# Reading a nanobody interface, swap by swap

The starting design is a 119-residue nanobody that lies against an Immunity protein 52 domain-containing protein from Burkholderiales. All structures and binding effects here come from computation, not from measurement.

Target sequence: MVAAFHPAVIEASPDGYFEKQVFDDKPGVGWMLYLPKIITQQQVPEAHALIPVPEAGKRQTGTIIVSVTDAPFSVDNPEHVAIANRIEIRLVDQDLLPAYVDI

Starting design: QVKLQESGGGLVQPGESLTLSCAVSVRDLKILLMGWYRQAPGKQREMVASIKDSGSTKYLDSVKGRFTVSRDNTKNTVKLQMNSLKPEDTAIYYCNAIVRDGILNFLYWGQGTQVTVSS

Predicted starting complex, target first:
């Protein structure tokens, strides 16, 4: 049996963010969320950074969405949680955030 | 490697009960969410029930009061008690789990188990 990692949505977040994300049926952003989509700042203006994958200068196949860039994400910081939540809402509004059922 | 294995499906008459079980093969990793989904022929997969590590549950409206989800964190199993089964509950039932490894969350699916309620 292959133990290979699927080309999937990947979330990086501290303990406790899962309980604070906006949508129970979709991934949260937390600190960072990888989506296998090309996402622009105009689509998600709330994100502090959008990192193309692979790095710039190559054909992009995905995007890492970064909620905050000037400090480590903290679930105890209500402004960090609010930023991550707004990004989640924006992603749904832009039809960019898949539900778990579709991943 | 994480594997999910569903069991407990079968053929039943309307009004009867079944218990589905799903074992998640993890060691020393937290499972944030375990859930049950179903897919009937010609339809999209839909969430039926989910349960968080905290014990918080969520249900599809049409199964509330009939289905109960529970989990055993020591055995890493989730169960779905399905009472008062109806022909419209006929579907392949899948479990899933969100497993936390360090700061990363990963979604895994099981292979599915058939539930058939005779019409």
């Amino acid at each position: 049996m292959v133990a290979a990692f699927h080309p999937a949505v990947i979330e990086a977040s501290p303990d406790g963010y899962f309980e604070k994300q906006v949508f129970d049926d979709k991934p949260g952003v937390g600190w960072m969320l990888y989506l296998p989509k090309i996402i622009t700042q105009q689509q998600v203006p709330e994100a502090h950074a959008l990192i193309p994958v692979p790095e710039a200068g190559k054909r992009q196949t995905g995007t890492i969405i970064v909620s905050v860039t000037d400090a480590p994400f903290s679930v105890d910081n209500p402004e960090h949680v609010a930023i991550a939540n707004r990004i989640e809402i924006r992603l749904v509004d832009q039809d960019l955030l898949p539900a778990y059922v579709d991943i | 490697q994480v594997k999910l294995q569903e069991s407990g499906g079968g053929l039943v008459q309307p009004g009867e009960s079944l218990t589905l079980s799903c074992a998640v093969s993890v060691r020393d990793l937290k499972i944030l969410l375990m859930g049950w989904y179903r897919q009937a022929p010609g339809k999209q997969r839909e969430m039926v029930a989910s349960i968080k590590d905290s014990g918080s549950t969520k249900y599809l409206d049409s199964v509330k009061g009939r289905f109960t989800v529970s989990r055993d964190n020591t055995k890493n199993t989730v169960k779905l008690q399905m009472n008062s089964l109806k022909p419209e509950d006929t579907a392949i039932y899948y479990c899933n789990a969100i497993v936390r490894d360090g700061i990363l969350n990963f979604l895994y699916w099981g292979q599915g188990t058939q539930v058939t309620v005779s019409s």

Numbering is sequential along each chain, with no antibody scheme. The binder's CDR3 loop runs beside a target strand, making backbone hydrogen bonds to Glu11 and Ser13. Binder Leu32, Leu33, Lys52 and Ile98 surround Phe18 on a target helix, while binder Lys52, Lys58 and Arg100 pair with nearby acidic side chains. Framework residues Tyr37, Arg45 and Trp109 cover target Val101.

Every swap is in the binder, and each trial is built on and compared with the template, the best design so far.

## Trial 1: Leu33→Arg and Asn105→Arg

Q: What is the expected binding outcome of Leu33→Arg with Asn105→Arg?

A: Probably diminished binding. In the template, Leu33 of CDR1 touches target Phe18, and Asn105 of CDR3 hydrogen-bonds to target Glu11. The variant has no reliable modelled placement, so contacts cannot explain the loss or assign it to either swap.

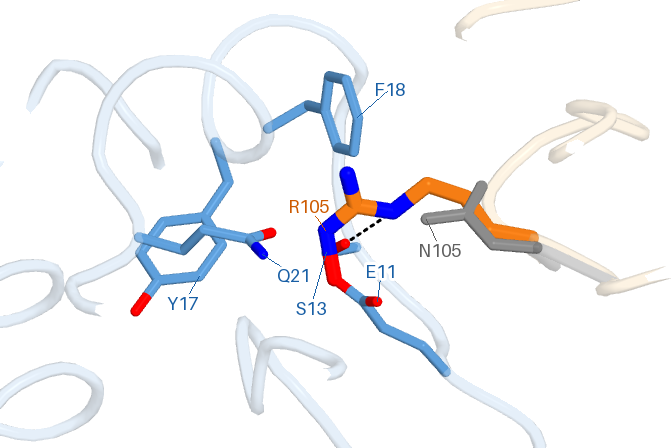
Asn105→Arg near target Glu11, Phe18 and Gln21, with the old side chain gray, the new one orange and target residues blue. The close-ups each come from a single predicted structure, whose polar contacts are dashed; only those that persist from model to model count as bonds in the text.

## Trial 2: Arg100→Gln and Asn105→Arg

Q: A colleague thinks Arg100→Gln with Asn105→Arg binds more poorly than the template. Do the predictions agree?

A: No, it is predicted to bind more strongly. In CDR3, Gln100 gives up the salt bridge to target Asp15 but keeps a hydrogen bond to the Ser13 backbone. Arg105 retains the backbone pairing with target Glu11, adds a salt bridge to it, and reaches Phe18 and Gln21. Moving the positive charge may suit this surface, though the swaps share the credit. Both enter the template.

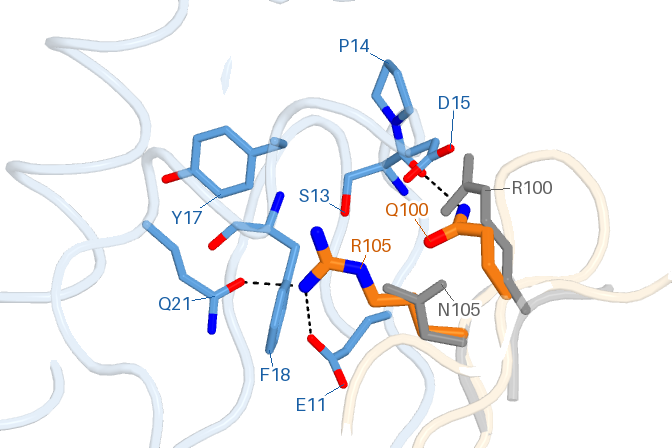
Arg100→Gln and Asn105→Arg beside target Glu11, Ser13, Asp15 and Phe18.

## Trial 3: Ile103→Val

Q: Weaker or stronger: the binder with Ile103→Val?

A: Weaker, by prediction. This CDR3 position keeps its backbone bond to target Ser13 but loses contact with target Trp31. Valine, one carbon smaller, seems too short to reach the ring.

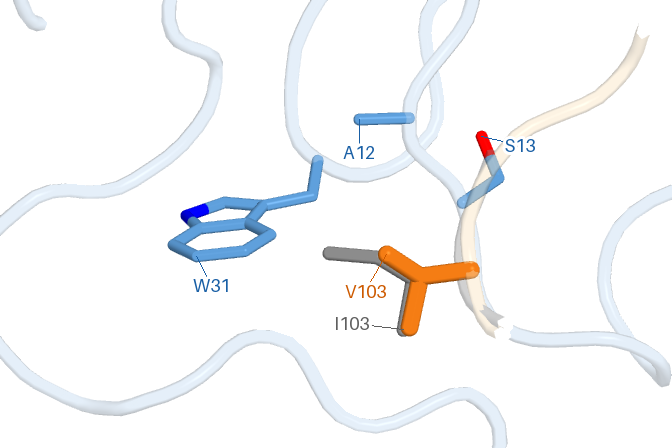
Ile103→Val near target Ala12, Ser13 and Trp31.

## Trial 4: Ile103→Val and Arg105→Lys

Q: Would you expect Ile103→Val with Arg105→Lys to destabilise the complex?

A: Yes, the modelled complex is less stable. Val103 again misses target Trp31. Lys105 keeps the salt bridge to target Glu11 and bonds to Ser13, but loses Phe18 and Gln21. Since valine alone already fares worse, lysine's share is unclear.

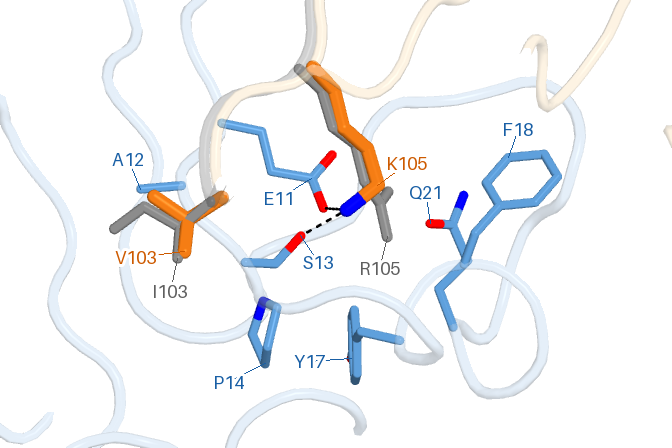
Ile103→Val and Arg105→Lys near target Glu11, Ser13, Phe18 and Gln21.

## Trial 5: Leu104→Asp

Q: Good or bad for binding: Leu104→Asp?

A: Very bad, in the prediction. Leu104 of CDR3 rests on target Ala12, whereas the variant finds no convincing docked position. A negative charge probably suits neither that nonpolar contact nor the acidic neighbourhood of target Glu11.

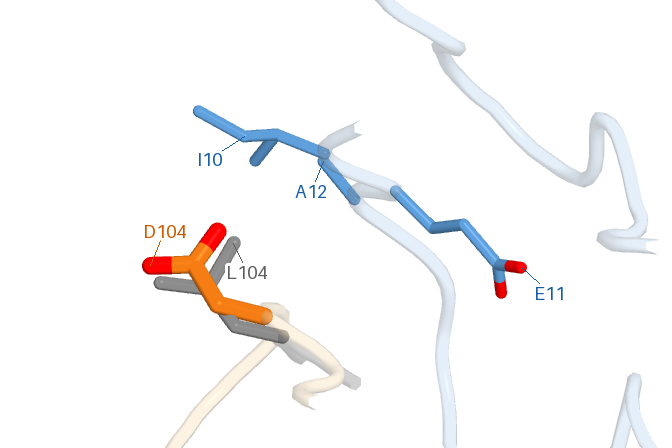
Leu104→Asp beside target Ile10, Glu11 and Ala12.

## Trial 6: Leu33→Arg

Q: Rank Leu33→Arg against the template: which is expected to bind more strongly?

A: The variant appears stronger. Arg33 keeps leucine's contact with target Phe18, adds Tyr100 and hydrogen-bonds to the Asp24 backbone. Its long chain can lie against aromatic rings while its tip donates hydrogen bonds. The swap joins the template.

This design differs from trial 1 only in having Gln100 instead of Arg100, so that arginine may have crowded too much positive charge onto the binder.

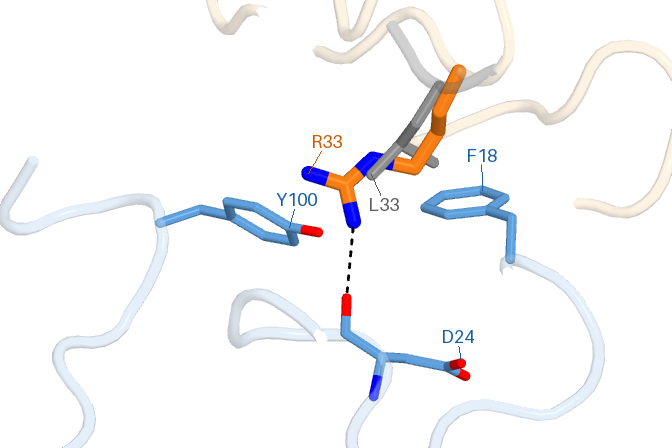
Leu33→Arg among target Phe18, Asp24 and Tyr100.

## Trial 7: Arg105→Ser

Q: What binding outcome is expected from Arg105→Ser?

A: Probably greatly diminished binding. In this template, Arg105 forms a salt bridge with target Glu11, lies against Phe18, and hydrogen-bonds to Ser13, Gln21 and the Pro14 backbone. Serine keeps only the backbone pairing with Glu11, which suggests that the long side chain matters greatly.

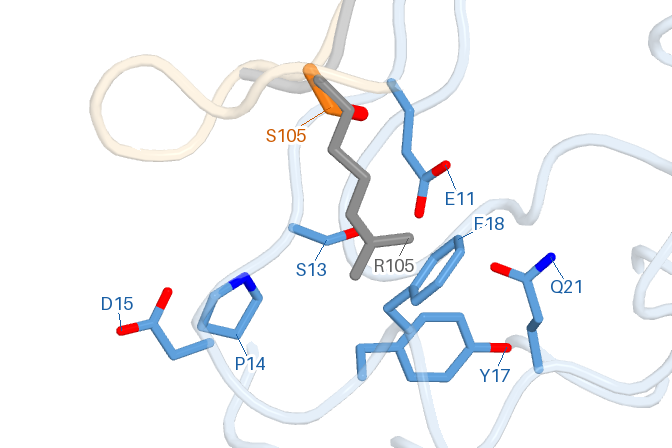
Arg105→Ser near target Glu11, Ser13, Pro14, Phe18 and Gln21.

## Trial 8: Arg105→His

Q: Is a colleague justified in expecting Arg105→His to bind more poorly than the template?

A: Yes, the prediction agrees. His105 still touches target Phe18 and hydrogen-bonds to Glu11, which may explain why it costs less than serine. Shorter than arginine and mostly neutral, it loses the salt bridge and the bonds to target Ser13, Pro14 and Gln21.

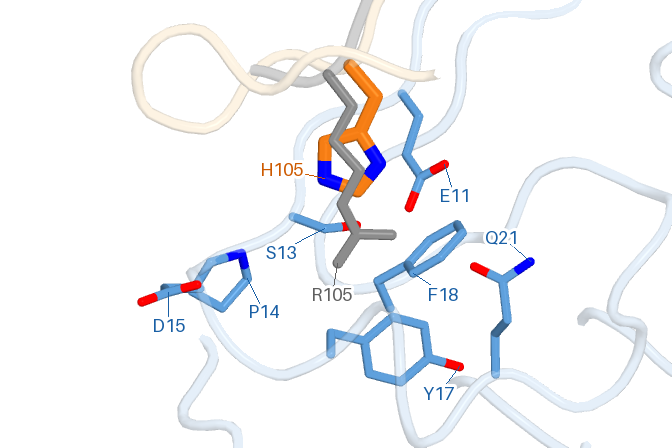
Arg105→His near target Glu11, Ser13, Phe18 and Gln21.

## Trial 9: Lys52→Arg and Ser54→Thr

Q: Weaker or stronger: the binder with Lys52→Arg and Ser54→Thr?

A: Neither, as modelled. In CDR2, Arg52 reproduces lysine's contact with target Phe18 and its salt bridge to Glu19. Ser54 only grazes Glu19, and threonine makes no lasting contact. The template stays.

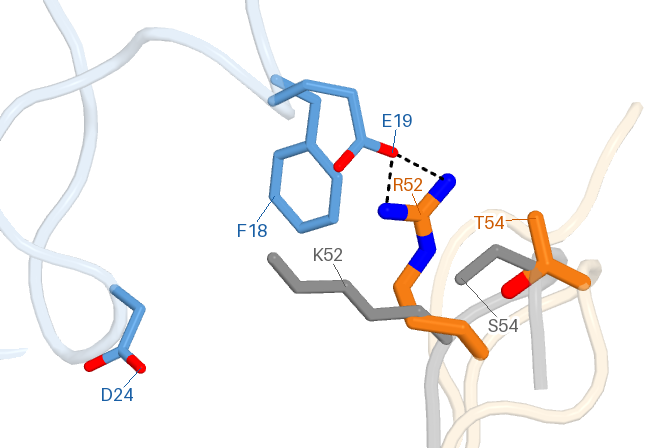
Lys52→Arg and Ser54→Thr near target Phe18, Glu19 and Asp24.

## Trial 10: Leu107→Pro

Q: Would you expect Leu107→Pro to destabilise the complex?

A: No, predicted stability stays about the same. Leu107, late in CDR3, touches target Tyr100 and target Ile103, while proline keeps only Tyr100. The lost contact seems to matter little, and the template keeps leucine.

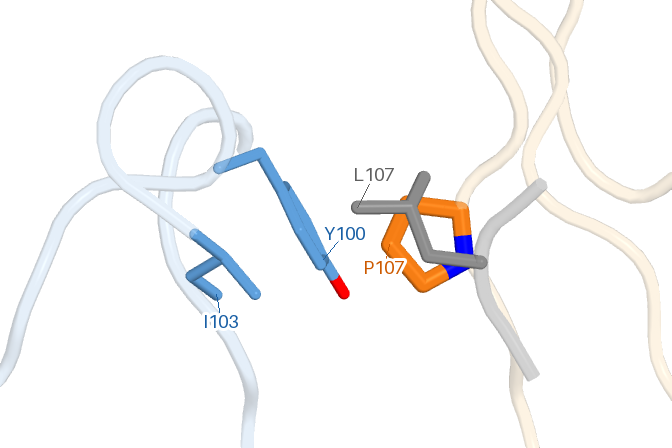
Leu107→Pro against target Tyr100 and Ile103.

## Trial 11: Phe106→Gln

Q: Good or bad for binding: Phe106→Gln?

A: Good, by prediction. Phe106 of CDR3 touches target Phe5 in the starting design but has no stable partner in this template. Gln106 just brushes target Pro7 and Ile10, and binder Arg105 loses its bond to target Gln21. These contacts do not explain the gain, though a polar side chain may better suit an exposed spot. Gln106 is carried forward.

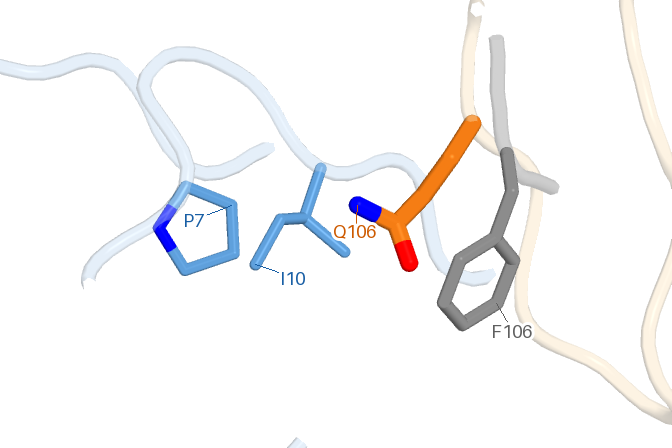
Phe106→Gln near target Pro7 and Ile10.

## Trial 12: Lys58→His and Ile103→Ser

Q: Rank Lys58→His with Ile103→Ser against the template: which is expected to bind more strongly?

A: The template, by a wide predicted margin. Its Lys58, in CDR2, forms a salt bridge with target Asp24, and its Ile103 touches target Trp31. The variant cannot be placed with confidence. Lost charge, lost nonpolar bulk or both could be responsible.

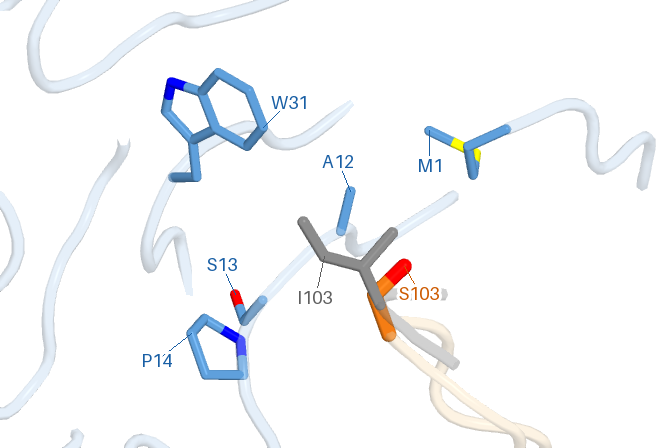
Ile103→Ser near target Ser13, Pro14 and Trp31.

## Trial 13: Asp53→Ser and Leu104→Ile

Q: What is the expected binding outcome of Asp53→Ser with Leu104→Ile?

A: Probably unchanged binding. Ser53 removes a negative CDR2 charge lying close to target Glu19 but makes no firm contact itself. Ile104 rests on target Ala12 as leucine does, so either nonpolar shape seems acceptable. Neither swap is kept.

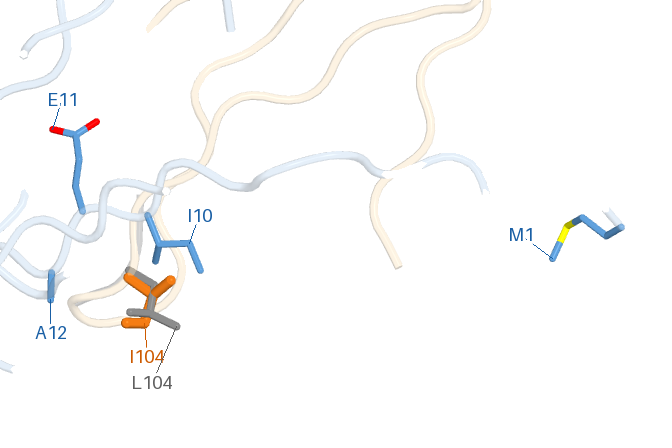
Leu104→Ile beside target Ile10, Glu11 and Ala12.

## Trial 14: Arg33→Ile and Leu107→Ile

Q: My colleague expects Arg33→Ile with Leu107→Ile to bind more poorly than the template. What is your opinion?

A: The prediction supports your colleague, and the drop is large. Ile33 keeps target Phe18 but loses Tyr100 and the bond to the Asp24 backbone. Ile107 preserves leucine's contacts, making position 33 the likelier cause, although the swaps are not separated.

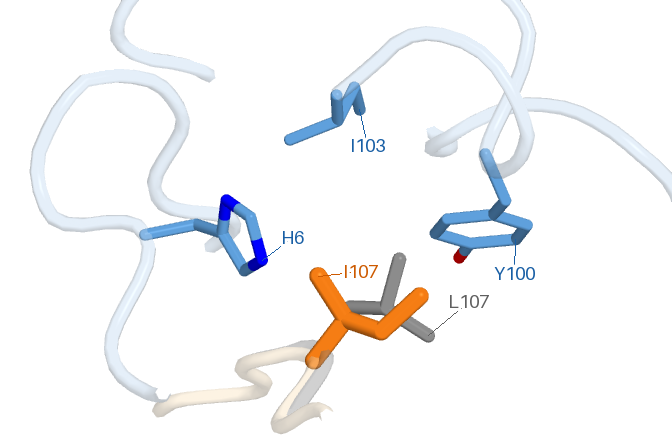
Leu107→Ile near target His6, Tyr100 and Ile103.

## Trial 15: Arg33→Ser and Leu104→Gly

Q: Weaker or stronger: the binder with Arg33→Ser and Leu104→Gly?

A: Much weaker, as computed. No trustworthy binding arrangement emerges. Serine is presumably too short to span target Phe18, Tyr100 and Asp24, and glycine has no side chain to cover target Ala12. Either loss could contribute.

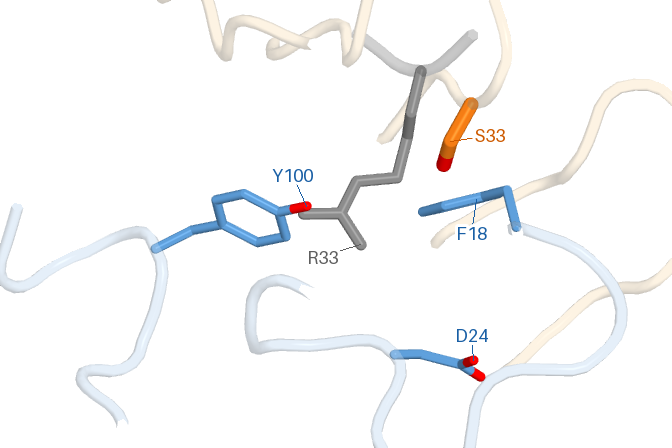
Arg33→Ser near target Phe18, Asp24 and Tyr100.

## Trial 16: Arg33→Leu and Gln106→Ala

Q: Would you expect Arg33→Leu with Gln106→Ala to destabilise the complex?

A: Yes, the prediction is a large loss of stability. Leu33 touches only target Phe18, giving up Tyr100 and Asp24, while Ala106 settles against target Pro7. Undoing trial 6 probably accounts for part of the loss, but alanine's role is unresolved.

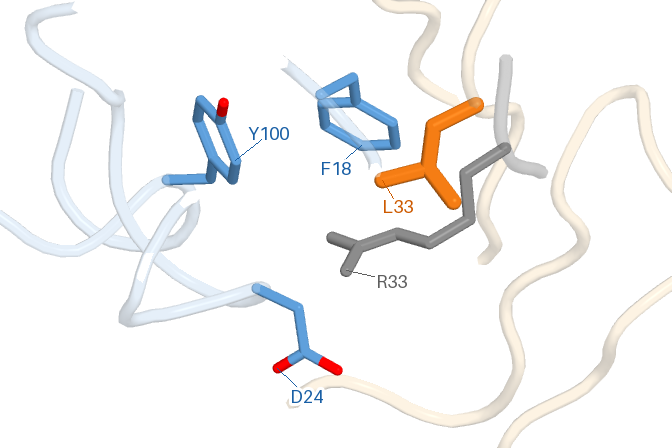
Arg33→Leu near target Phe18, Asp24 and Tyr100.

## Trial 17: Leu32→Trp and Arg105→Asn

Q: Good or bad for binding: Leu32→Trp with Arg105→Asn?

A: The predicted effect is very bad. In CDR1, Trp32 keeps target Phe18 and adds Asp15. Asn105 stays against target Glu11 but loses the salt bridge, Phe18 and the Pro14 bond. Binder Arg33 also releases the target's Asp24 backbone. The result fits earlier losses at position 105, though tryptophan's bulk may add to it.

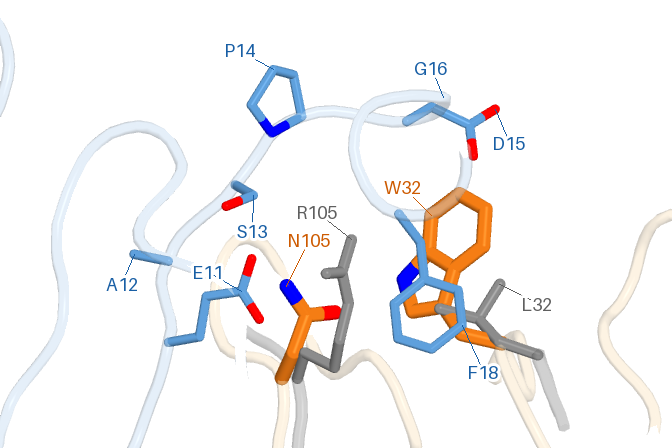
Leu32→Trp and Arg105→Asn near target Glu11, Pro14, Asp15 and Phe18.

## Trial 18: Arg33→Ile and Ile103→Leu

Q: Rank Arg33→Ile with Ile103→Leu against the template: which is expected to bind more strongly?

A: The template appears far stronger. Leu103 keeps target Trp31 and the Ser13 backbone bond, and adds contact with Pro14. Ile33 again loses target Tyr100 and Asp24. As in trial 14, the missing arginine is the main suspect, leaving leucine's own effect unknown.

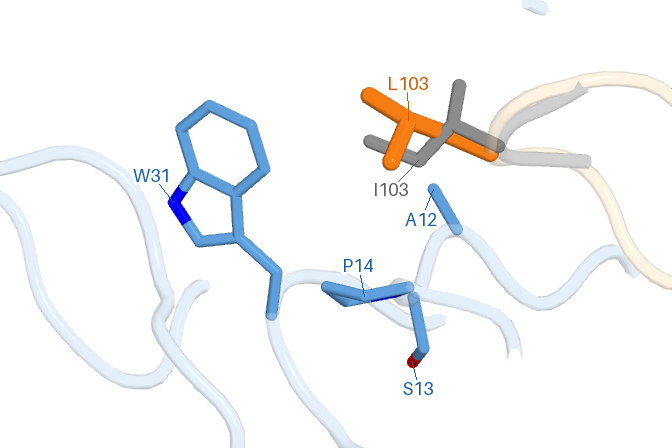
Ile103→Leu near target Ser13, Pro14 and Trp31.

## Trial 19: Leu32→Ile

Q: What binding outcome is expected from Leu32→Ile?

A: Probably diminished binding. Ile32 still touches target Phe18, but neighbouring binder Arg33 loses target Tyr100 and the Asp24 backbone bond. Isoleucine branches closer to the backbone and may nudge CDR1 out of position. New contacts from binder Arg105 to target Tyr17 and Gln21 apparently do not compensate.

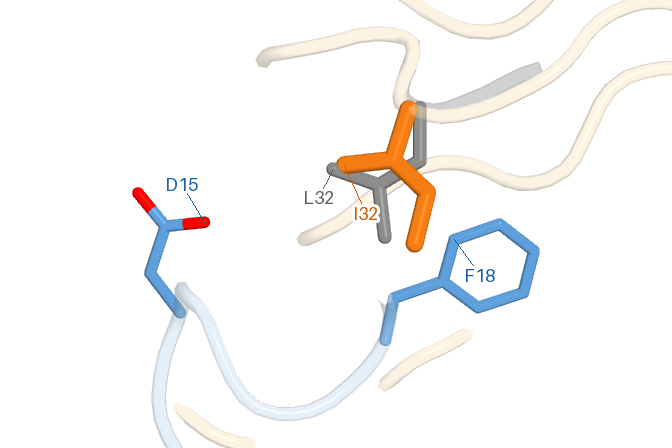
Leu32→Ile near target Asp15 and Phe18.

## The final design

The best design is the template from trial 11, carrying Leu33→Arg, Arg100→Gln, Asn105→Arg and Phe106→Gln. It is predicted to bind far better than the start, with a confidently modelled interface.

Final sequence: QVKLQESGGGLVQPGESLTLSCAVSVRDLKILRMGWYRQAPGKQREMVASIKDSGSTKYLDSVKGRFTVSRDNTKNTVKLQMNSLKPEDTAIYYCNAIVQDGILRQLYWGQGTQVTVSS

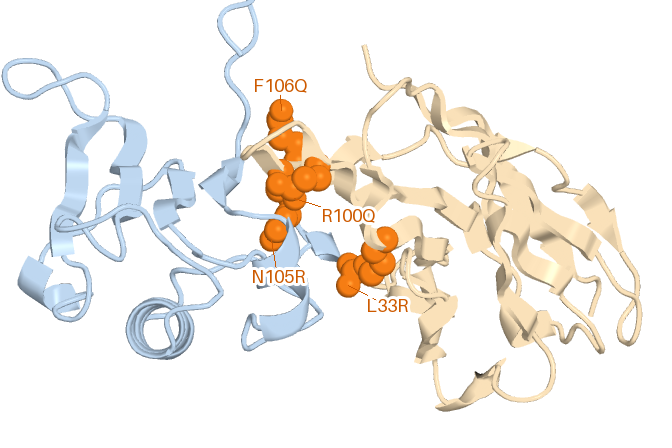
The whole final complex, with the target pale blue, the binder pale orange and side chains that differ from the start as orange spheres.

## What this target wants

The predictions favor a CDR3 whose backbone pairs with target Glu11 and Ser13, supported by long, positive side chains around target Phe18. Binder Arg105 links Glu11 to Phe18, and binder Arg33 spans the target's Phe18, Tyr100 and Asp24. Every variant that replaces either arginine fares worse, though often alongside another swap. With both present, glutamine is favored over arginine at binder position 100.

They also favor nonpolar side chains of the right shape on the binder: isoleucine at 103 to reach target Trp31, leucine or isoleucine at 104 over target Ala12, and leucine at 32 on target Phe18. Glutamine is preferred to phenylalanine at 106. Binder position 52 appears to accept lysine or arginine opposite target Glu19, and 53, 54 and 107 tolerate some change. The framework contacts around target Val101 persist but go untested.

The modelled results argue against shortening binder side chains at 33, 103 or 105, putting an acid at 104, or assuming that a similar shape will do at 32.